Student: The target is a PaaI family thioesterase from Microbacteriaceae: MGDGNNDGLTPRERVDHQVAHDITVQWLGIEFIEVDEHHVRARMPIRDEMRNGFGIVHGGFPYLLGDTAFAFSGTAAGAPMVTHHASTTYTAPACGAYLEAEARVHHRYGRYVICNVDVFDEDGSTVVHQSMHGVVSKKVATTENASAVIGGVGANGVPDVGTRDA

The starting minibinder is: MTLAEKALEILDAYIGDDEEIDEEDREGMRRLMRYLAENEGDAYFDENGDLTPAGKRRLASIVDAFKQ

This is the structural model for those sequences.
């Protein structure tokens, strides 16, 4: 399911192509350490701008990293997803120089995908667990729409700007 | 009737004959509803096996997501 995308690319190539167009990933310095068809591991530096006045990293940044790893797990598989549901448990504050997130597909119910995502600091302490649910788009990028569907999981969720039917 | 069986009946009644939902998506939704009944039943179903308000919202959003 979601595998109408036989584009001749490896999972790494799909991720790299998406990164080239993802300003948030570039801005935050998120790098994809491990990539295959079922698993993504990403790393994000912890920056002072992410901390509050007490030096504590805002919980949104571990969440965002986990959500990014989840989204890119779909990209790696050639099955871009839209996030549908997220359950997040914060288990420890984010410490150290960087965070890593690892997303692994847990269940696949047709186009509905459930991933387990763990976010951890450089010492391996878990900061966040997530159960991330997504739906693979029915309109997997085709040749005529491939360039127009930048990212597959766009900021506005619109796969093709000029052809929306009323 | 098990909670999972009730959940599938609720789903089937909700989506009816909707032509935007192909057979593969119907099966995916049925598997998901079974999963929710079996693993998150307290969040979405009351003691009679009917959907809670949160369950009704979750069902509607699942169906909408499959139609996108």
């Amino acid at each position: 399911m979601g595998d109408g995308n036989n584009d001749g690319l490896t999972p790494r190539e799909r991720v790299d192509h998406q990164v080239a167009h993802d300003i948030t990933v570039q801005w935050l310095g998120i790098e994809f350490i491990e990539v295959d068809e079922h698993h993504v591991r990403a790393r994000m530096p912890i920056r002072d701008e992410m901390r509050n006045g007490f030096g504590i990293v805002h919980g949104g940044f571990p969440y965002l990293l986990g959500d990014t790893a989840f989204a890119f797990s779909g990209t790696a598989a050639g099955a871009p997803m839209v996030t549908h549901h997220a359950s997040t448990t914060y288990t420890a504050p984010a410490c150290g120089a960087y965070l890593e997130a690892e997303a692994r597909v847990h269940h696949r119910y047709g186009r509905y995908v459930i991933c387990n995502v763990d976010v951890f600091d450089e010492d391996g302490s878990t900061v966040v667990h997530q159960s991330m649910h997504g739906v693979v788009s029915k309109k997997v990028a085709t040749t005529e729409n491939a360039s127009a569907v930048i990212g597959g999981v766009g900021a506005n969720g619109v796969p093709d700007v000029g052809t929306r039917d009323a | 009737m098990t909670l999972a069986e009730k959940a599938l009946e609720i789903l089937d009644a909700y989506i009816g004959d909707d032509e935007e939902i192909d057979e593969e998506d119907r099966e995916g939704m049925r598997r998901l509803m079974r999963y929710l009944a079996e693993n998150e039943g307290d969040a979405y179903f009351d003691e009679n096996g009917d959907l809670t308000p949160a369950g009704k919202r979750r069902l509607a959003s699942i169906v909408d997501a499959f139609k996108q």

Tutor: All structures and changes in binding discussed here are predictions, not measurements.

Student: The first round combines L32->F and I62->H in helices 2 and 3. L32 packs against target Y109 and Y112, while I62 grazes target H84. Should the pair go forward?

Tutor: No; it seems to undermine predicted binding severely. No reliable pose emerges, and neither replacement can be blamed alone.

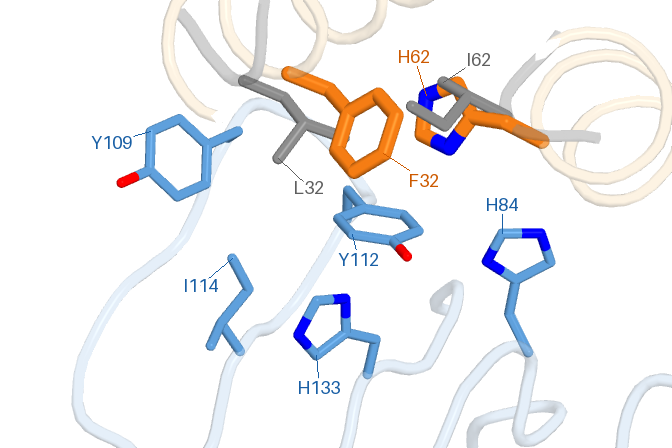
L32->F and I62->H near target H84, Y109 and Y112, with old side chains gray, new ones orange and target residues blue. Here and below, any dashes link polar atoms that lie close in one sampled model; the description keeps to bonds found in a majority of the models.

Student: A65, in helix 3, rests against target H84. How does A65->V fare?

Tutor: Better, in the prediction. Valine keeps H84 and reaches target V135, probably filling hydrophobic space that alanine leaves empty. Binder D22 also gains a salt bridge to target K138. This becomes the parent sequence.

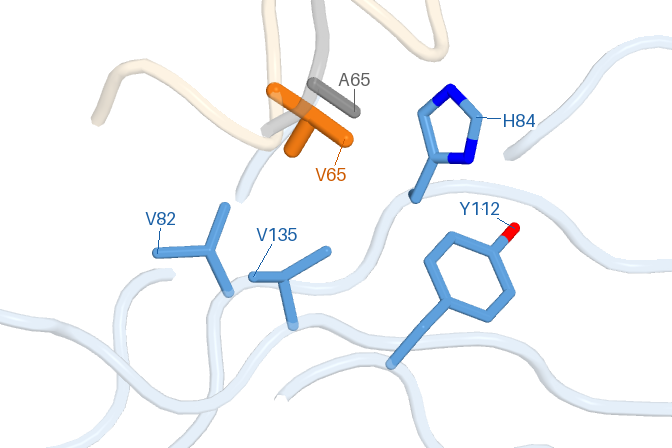
A65->V beside target H84 and V135.

Student: Loop residue E20 just brushes target K138. Is E20->Q positive, negative or null for predicted affinity?

Tutor: Null, most likely. Glutamine makes no lasting contact, suggesting that this charge contributes little. The parent stays.

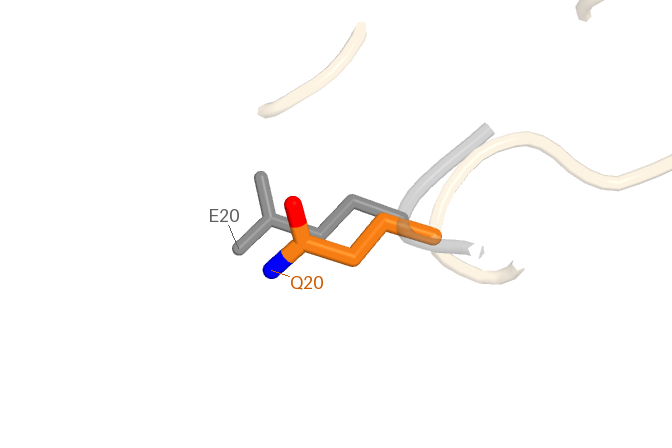
E20->Q, with no target residue close enough to draw.

Student: Y35, in helix 2, lies against target H107, Y109 and I114. Up, down or flat after Y35->N?

Tutor: Predicted binding goes sharply down. Asparagine packs against Y109 and hydrogen-bonds to it but loses H107 and I114. It is probably too small to cover the patch.

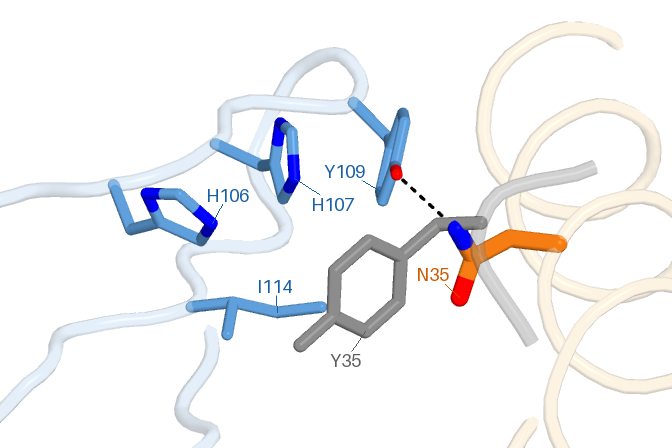
Y35->N near target H107, Y109 and I114.

Student: Does Y35->L, at that same patch, reduce affinity?

Tutor: Yes, predicted affinity falls steeply, and no dependable pose is found. Hydrophobicity alone seems insufficient; tyrosine's flat ring or hydroxyl may matter. Y35 stays.

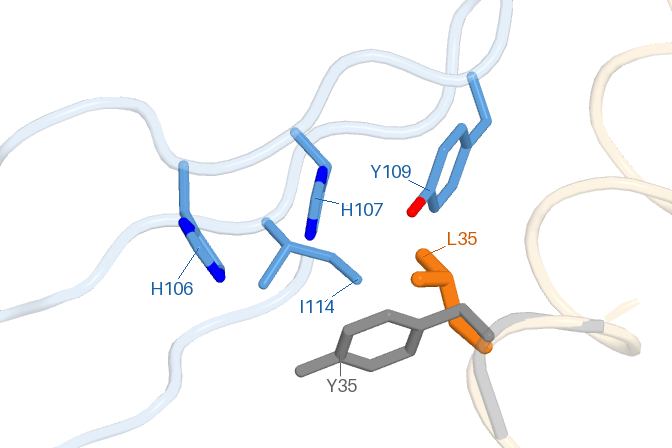
Y35->L laid onto the parent's pose, near target H107, Y109 and I114.

Student: Next come E20->D and V65->T. E20 skims target K138, and V65 packs against target H84 and V135. Should we adopt them?

Tutor: No; modelled binding weakens. D20 still skims K138. T65 keeps V135 and hydrogen-bonds to H84, while binder S61 loses its packing and backbone bond there. A polar group may suit position 65 poorly, though the paired replacement leaves that uncertain.

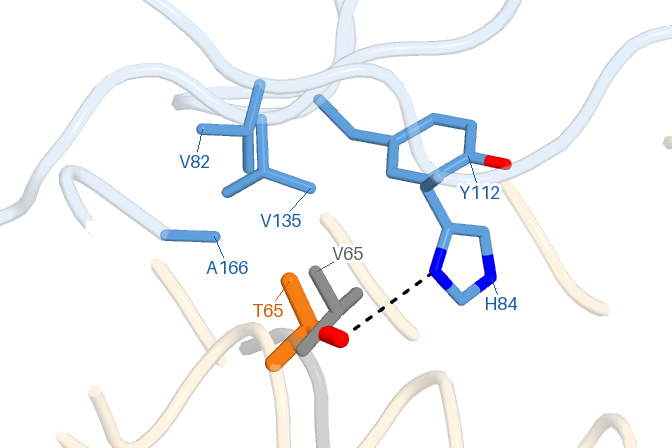
V65->T beside target H84 and V135.

Student: R31, in helix 2, leans on target Y109, and Y35 covers target H107, Y109 and I114. How does R31->Y with Y35->W compare with the parent sequence?

Tutor: It is predicted to fare much worse, with no trustworthy pose. Two enlarged aromatic groups might crowd Y109, but their effects cannot be separated.

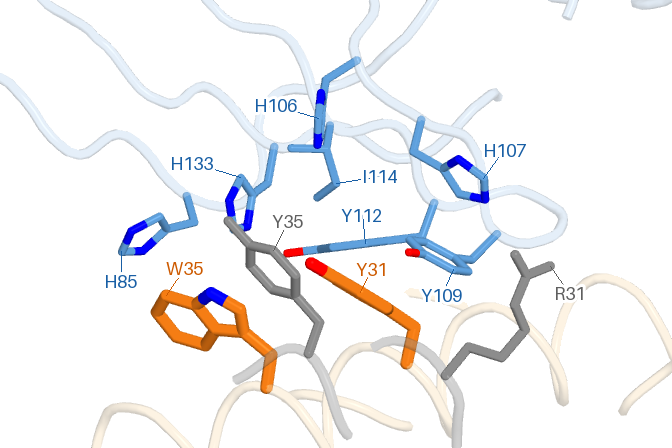
R31->Y and Y35->W near target H107, Y109 and I114.

Student: L32 contacts target Y109 and Y112; S61, in helix 3, packs against and hydrogen-bonds to target H84. How would you rate L32->F with S61->T?

Tutor: Strongly negative for predicted affinity, with no convincing pose. Both pairs containing F32 do badly, which casts suspicion on it without isolating it.

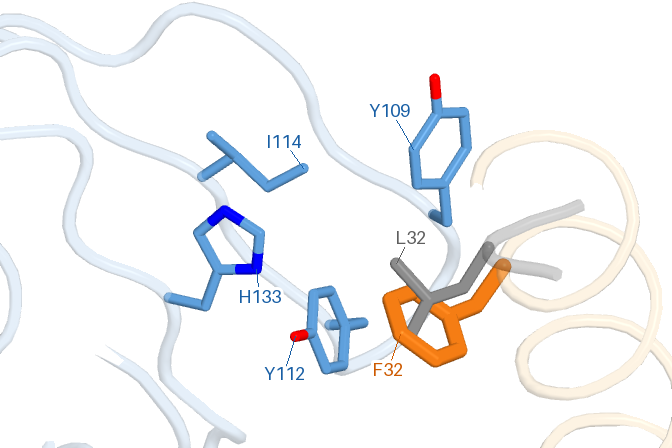
L32->F near target Y109, Y112, I114 and H133.

Student: The binder's last residue, Q68, lightly touches target V82, R111 and K138. Which way does Q68->L move binding?

Tutor: The prediction is flat. Leucine makes the same glancing contacts, probably too exposed to gain from being hydrophobic. We keep Q68.

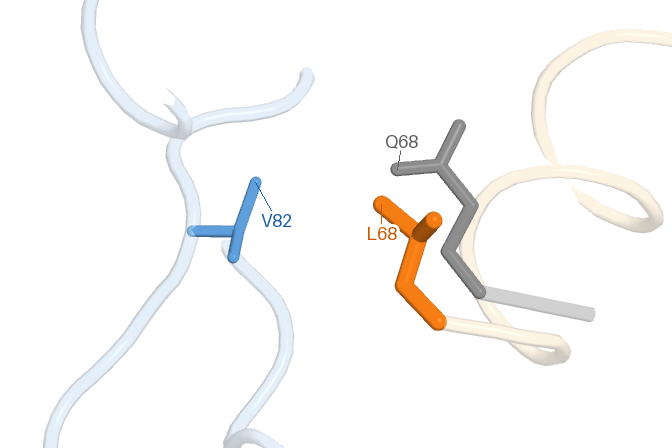
Q68->L near target V82.

Student: E40, in helix 2, only grazes target H133. Does E40->R lower affinity?

Tutor: Yes, predicted affinity drops heavily, and the pose becomes uncertain. Such a faint contact does not explain that, although the charge reversal could matter.

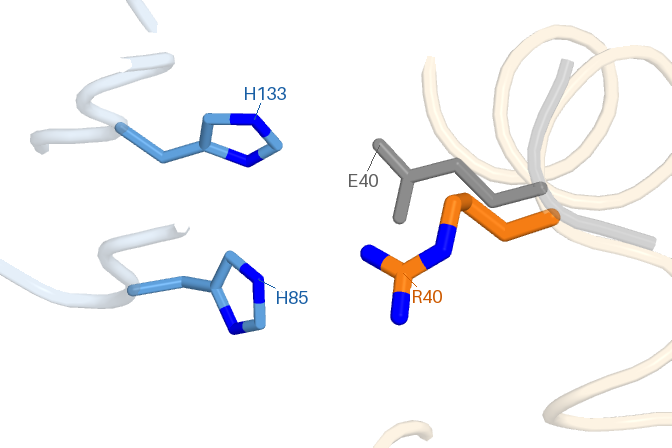
E40->R near target H85 and H133.

Student: Now E40->Q joins F66->L. E40 grazes target H133; F66, in helix 3, packs against target Y112 and makes a backbone hydrogen bond to target R111. Should these go forward?

Tutor: No; they seem to damage predicted binding badly. Q40 has no steady contact. L66 keeps the backbone bond but packs against R111 and target V135 instead of Y112. The salt bridge from binder D22 disappears, as does binder Y35's contact with target H107. Either replacement could be responsible.

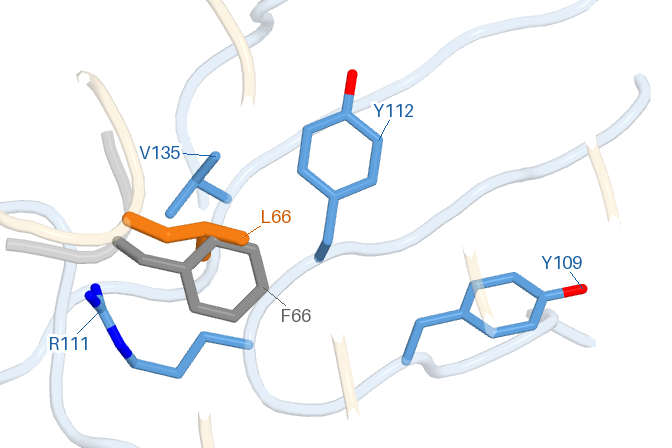
F66->L near target R111, Y112 and V135.

Student: How does L32->Y fare, given that leucine touches target Y109 and Y112?

Tutor: Better, by prediction. Tyrosine keeps both, adds packing against target I114 and H133, and hydrogen-bonds to Y112 and H133. That apparently outweighs binder R58 losing its bond to Y112. The hydroxyl may explain the contrast with phenylalanine, although F32 never appears alone. This is the new parent sequence.

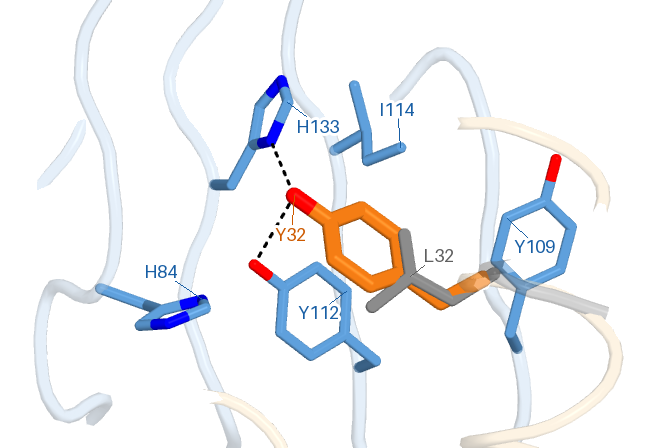
L32->Y among target Y109, Y112, I114 and H133.

Student: Y32 now spans target Y109, Y112, I114 and H133. What is your rating of Y32->V?

Tutor: Very negative, most likely, for computed affinity. Valine keeps only Y109 and Y112, presumably lacking the reach for the rest, and its side chain cannot hydrogen-bond. Y32 stays.

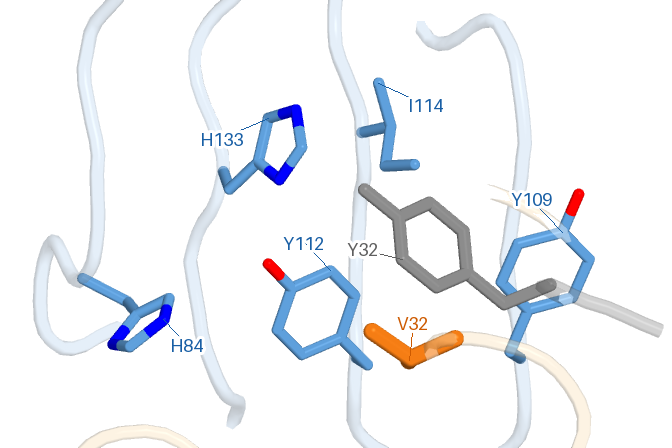
Y32->V among target Y109, Y112, I114 and H133.

Student: Y44, in helix 2, barely meets target H85. Up, down or flat after Y44->D?

Tutor: Far down, in the prediction. Aspartate makes no stable contact, while binder Y32 loses its bond to target Y112 and binder V65 leaves target H84. Y44's own contact cannot explain this; perhaps its ring supports the binder's fold.

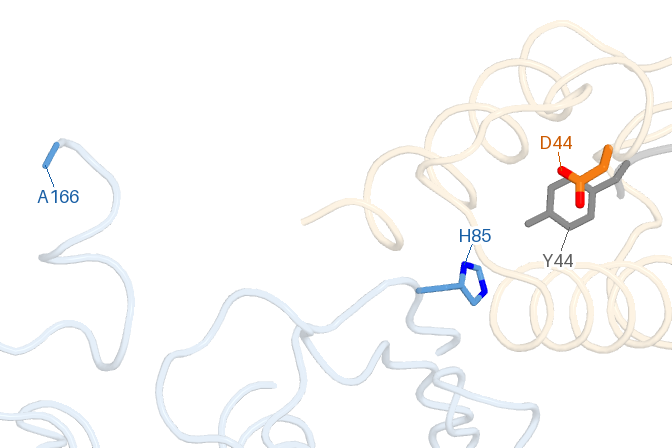
Y44->D near target H85 and A166.

Student: Y35 sits on target H107, Y109 and I114, and S61 hydrogen-bonds to target H84. Does Y35->K with S61->N cost affinity?

Tutor: Yes, a great deal of predicted affinity, leaving no credible pose. That fits the other losses on replacing Y35, although N61 may contribute.

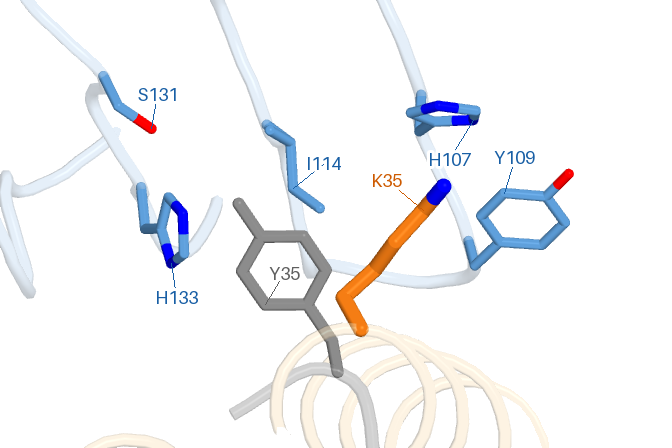
Y35->K near target H107, Y109 and I114.

Student: Next are R31->Q and F66->L. R31 rests on target Y109; F66 packs against target Y112 and V135, with its backbone bonded to target R111. Should we take this pair?

Tutor: Yes; it seems to boost predicted binding. Q31 keeps Y109, and L66 keeps the backbone bond while packing against R111 and Y112. Binder M29 now reaches Y112, and Y32 trades its hydrogen bond to Y112 for one to target H84. The helices may settle more snugly, but neither replacement earns sole credit. Since L66 does badly alongside Q40 in an earlier parent, context seems to matter. The pair enters the parent sequence.

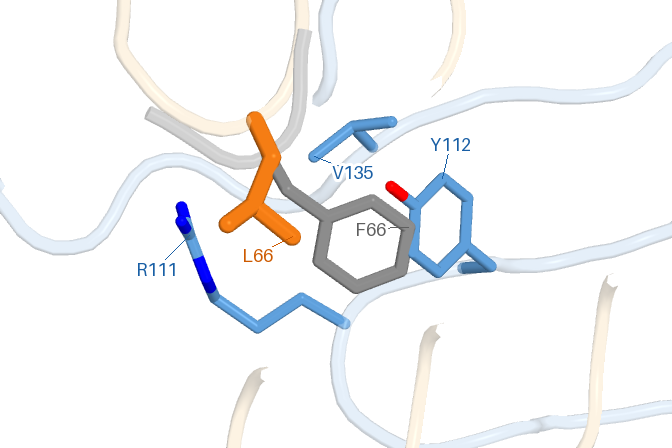
F66->L beside target R111, Y112 and V135.

Student: E9, in helix 1, has no steady contact with the target. How does E9->A compare?

Tutor: About equally, as modelled. Alanine makes none either, so this position probably lies outside the interface. The parent is unchanged.

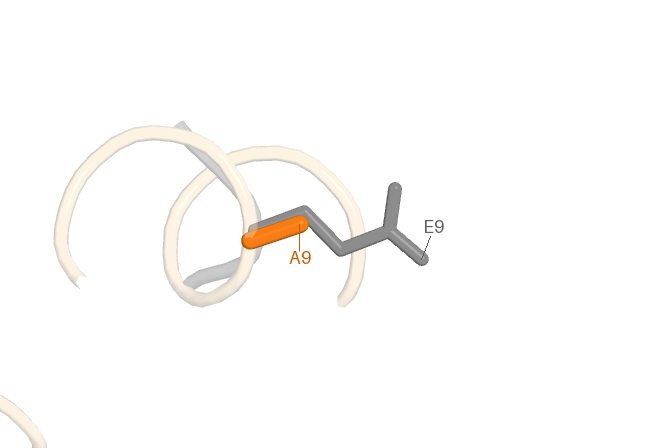
E9->A, with no target residue within drawing range.

Student: E23, in helix 2, also lacks a lasting target contact. Positive, negative or null for E23->A?

Tutor: Null, most likely, for predicted affinity. Alanine stays clear too, so the charge appears dispensable. We keep the parent.

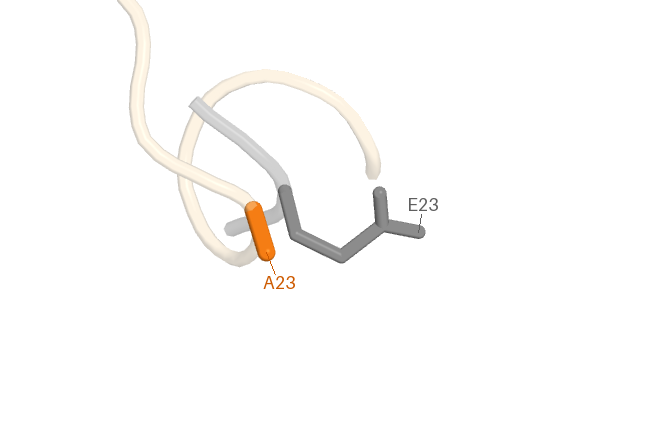
E23->A, with no target residue near enough to show.

Student: S61 hydrogen-bonds to target H84. Where does binding go after S61->I?

Tutor: It is predicted to stay flat. Isoleucine only brushes H84, and binder Y32 and R58 lose their hydrogen bonds to it, so those bonds seem individually or even jointly expendable here. S61 is retained.

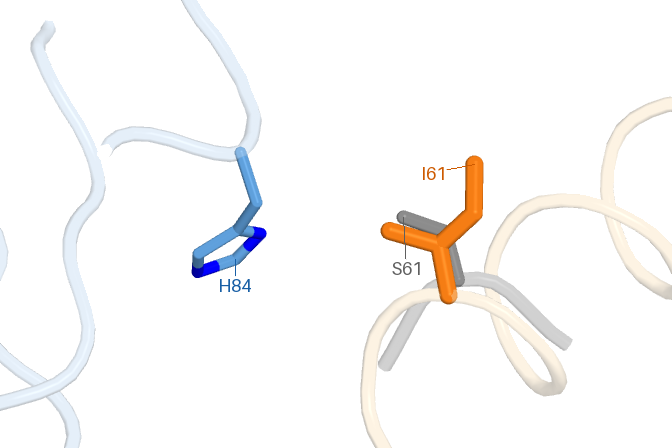
S61->I beside target H84.

Student: Which design is best overall?

Tutor: The one carrying R31->Q, L32->Y, A65->V and F66->L, predicted to bind far better than the start: MTLAEKALEILDAYIGDDEEIDEEDREGMRQYMRYLAENEGDAYFDENGDLTPAGKRRLASIVDVLKQ

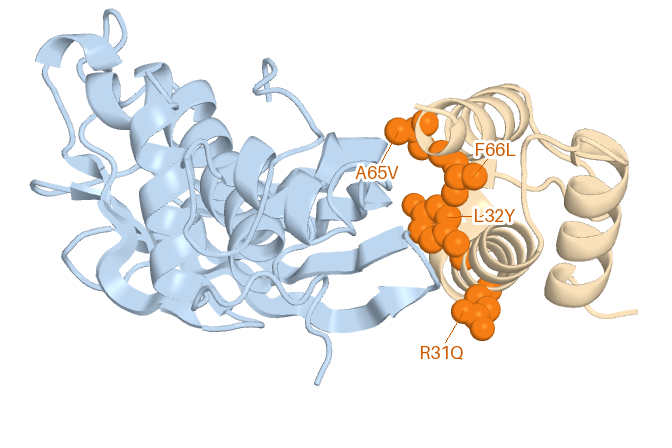
The final complex, with the target pale blue, the binder pale orange and side chains that differ from the start as orange spheres.

Student: What does this target want from a binder?

Tutor: The predictions favor helices 2 and 3 covering the target's strands, which are rich in histidine and tyrosine. Binder Y35 spans target H107, Y109 and I114, and every variant replacing it does much worse. Position 32 favors tyrosine, whose ring packs broadly while its hydroxyl can bond to target histidines. Position 65 favors a small hydrophobic side chain, valine over alanine, against target H84 and V135. Q31 and L66 are favored together, against target Y109 and against target R111 and Y112 respectively.

Around that core, binder R58 hydrogen-bonds to target H84, H85 and H133, and binder D22 and D25 pair with target K138, D25 also with R111. Those binder residues are never varied, so their importance is inferred. Binder positions 9, 20, 23, 61 and 68 tolerate the single replacements tried.

The predictions argue against shrinking Y32 or Y35, putting arginine at 40 or aspartate at 44 and, less certainly, making position 65 polar. Even a residue that hardly touches the target may not be free to change.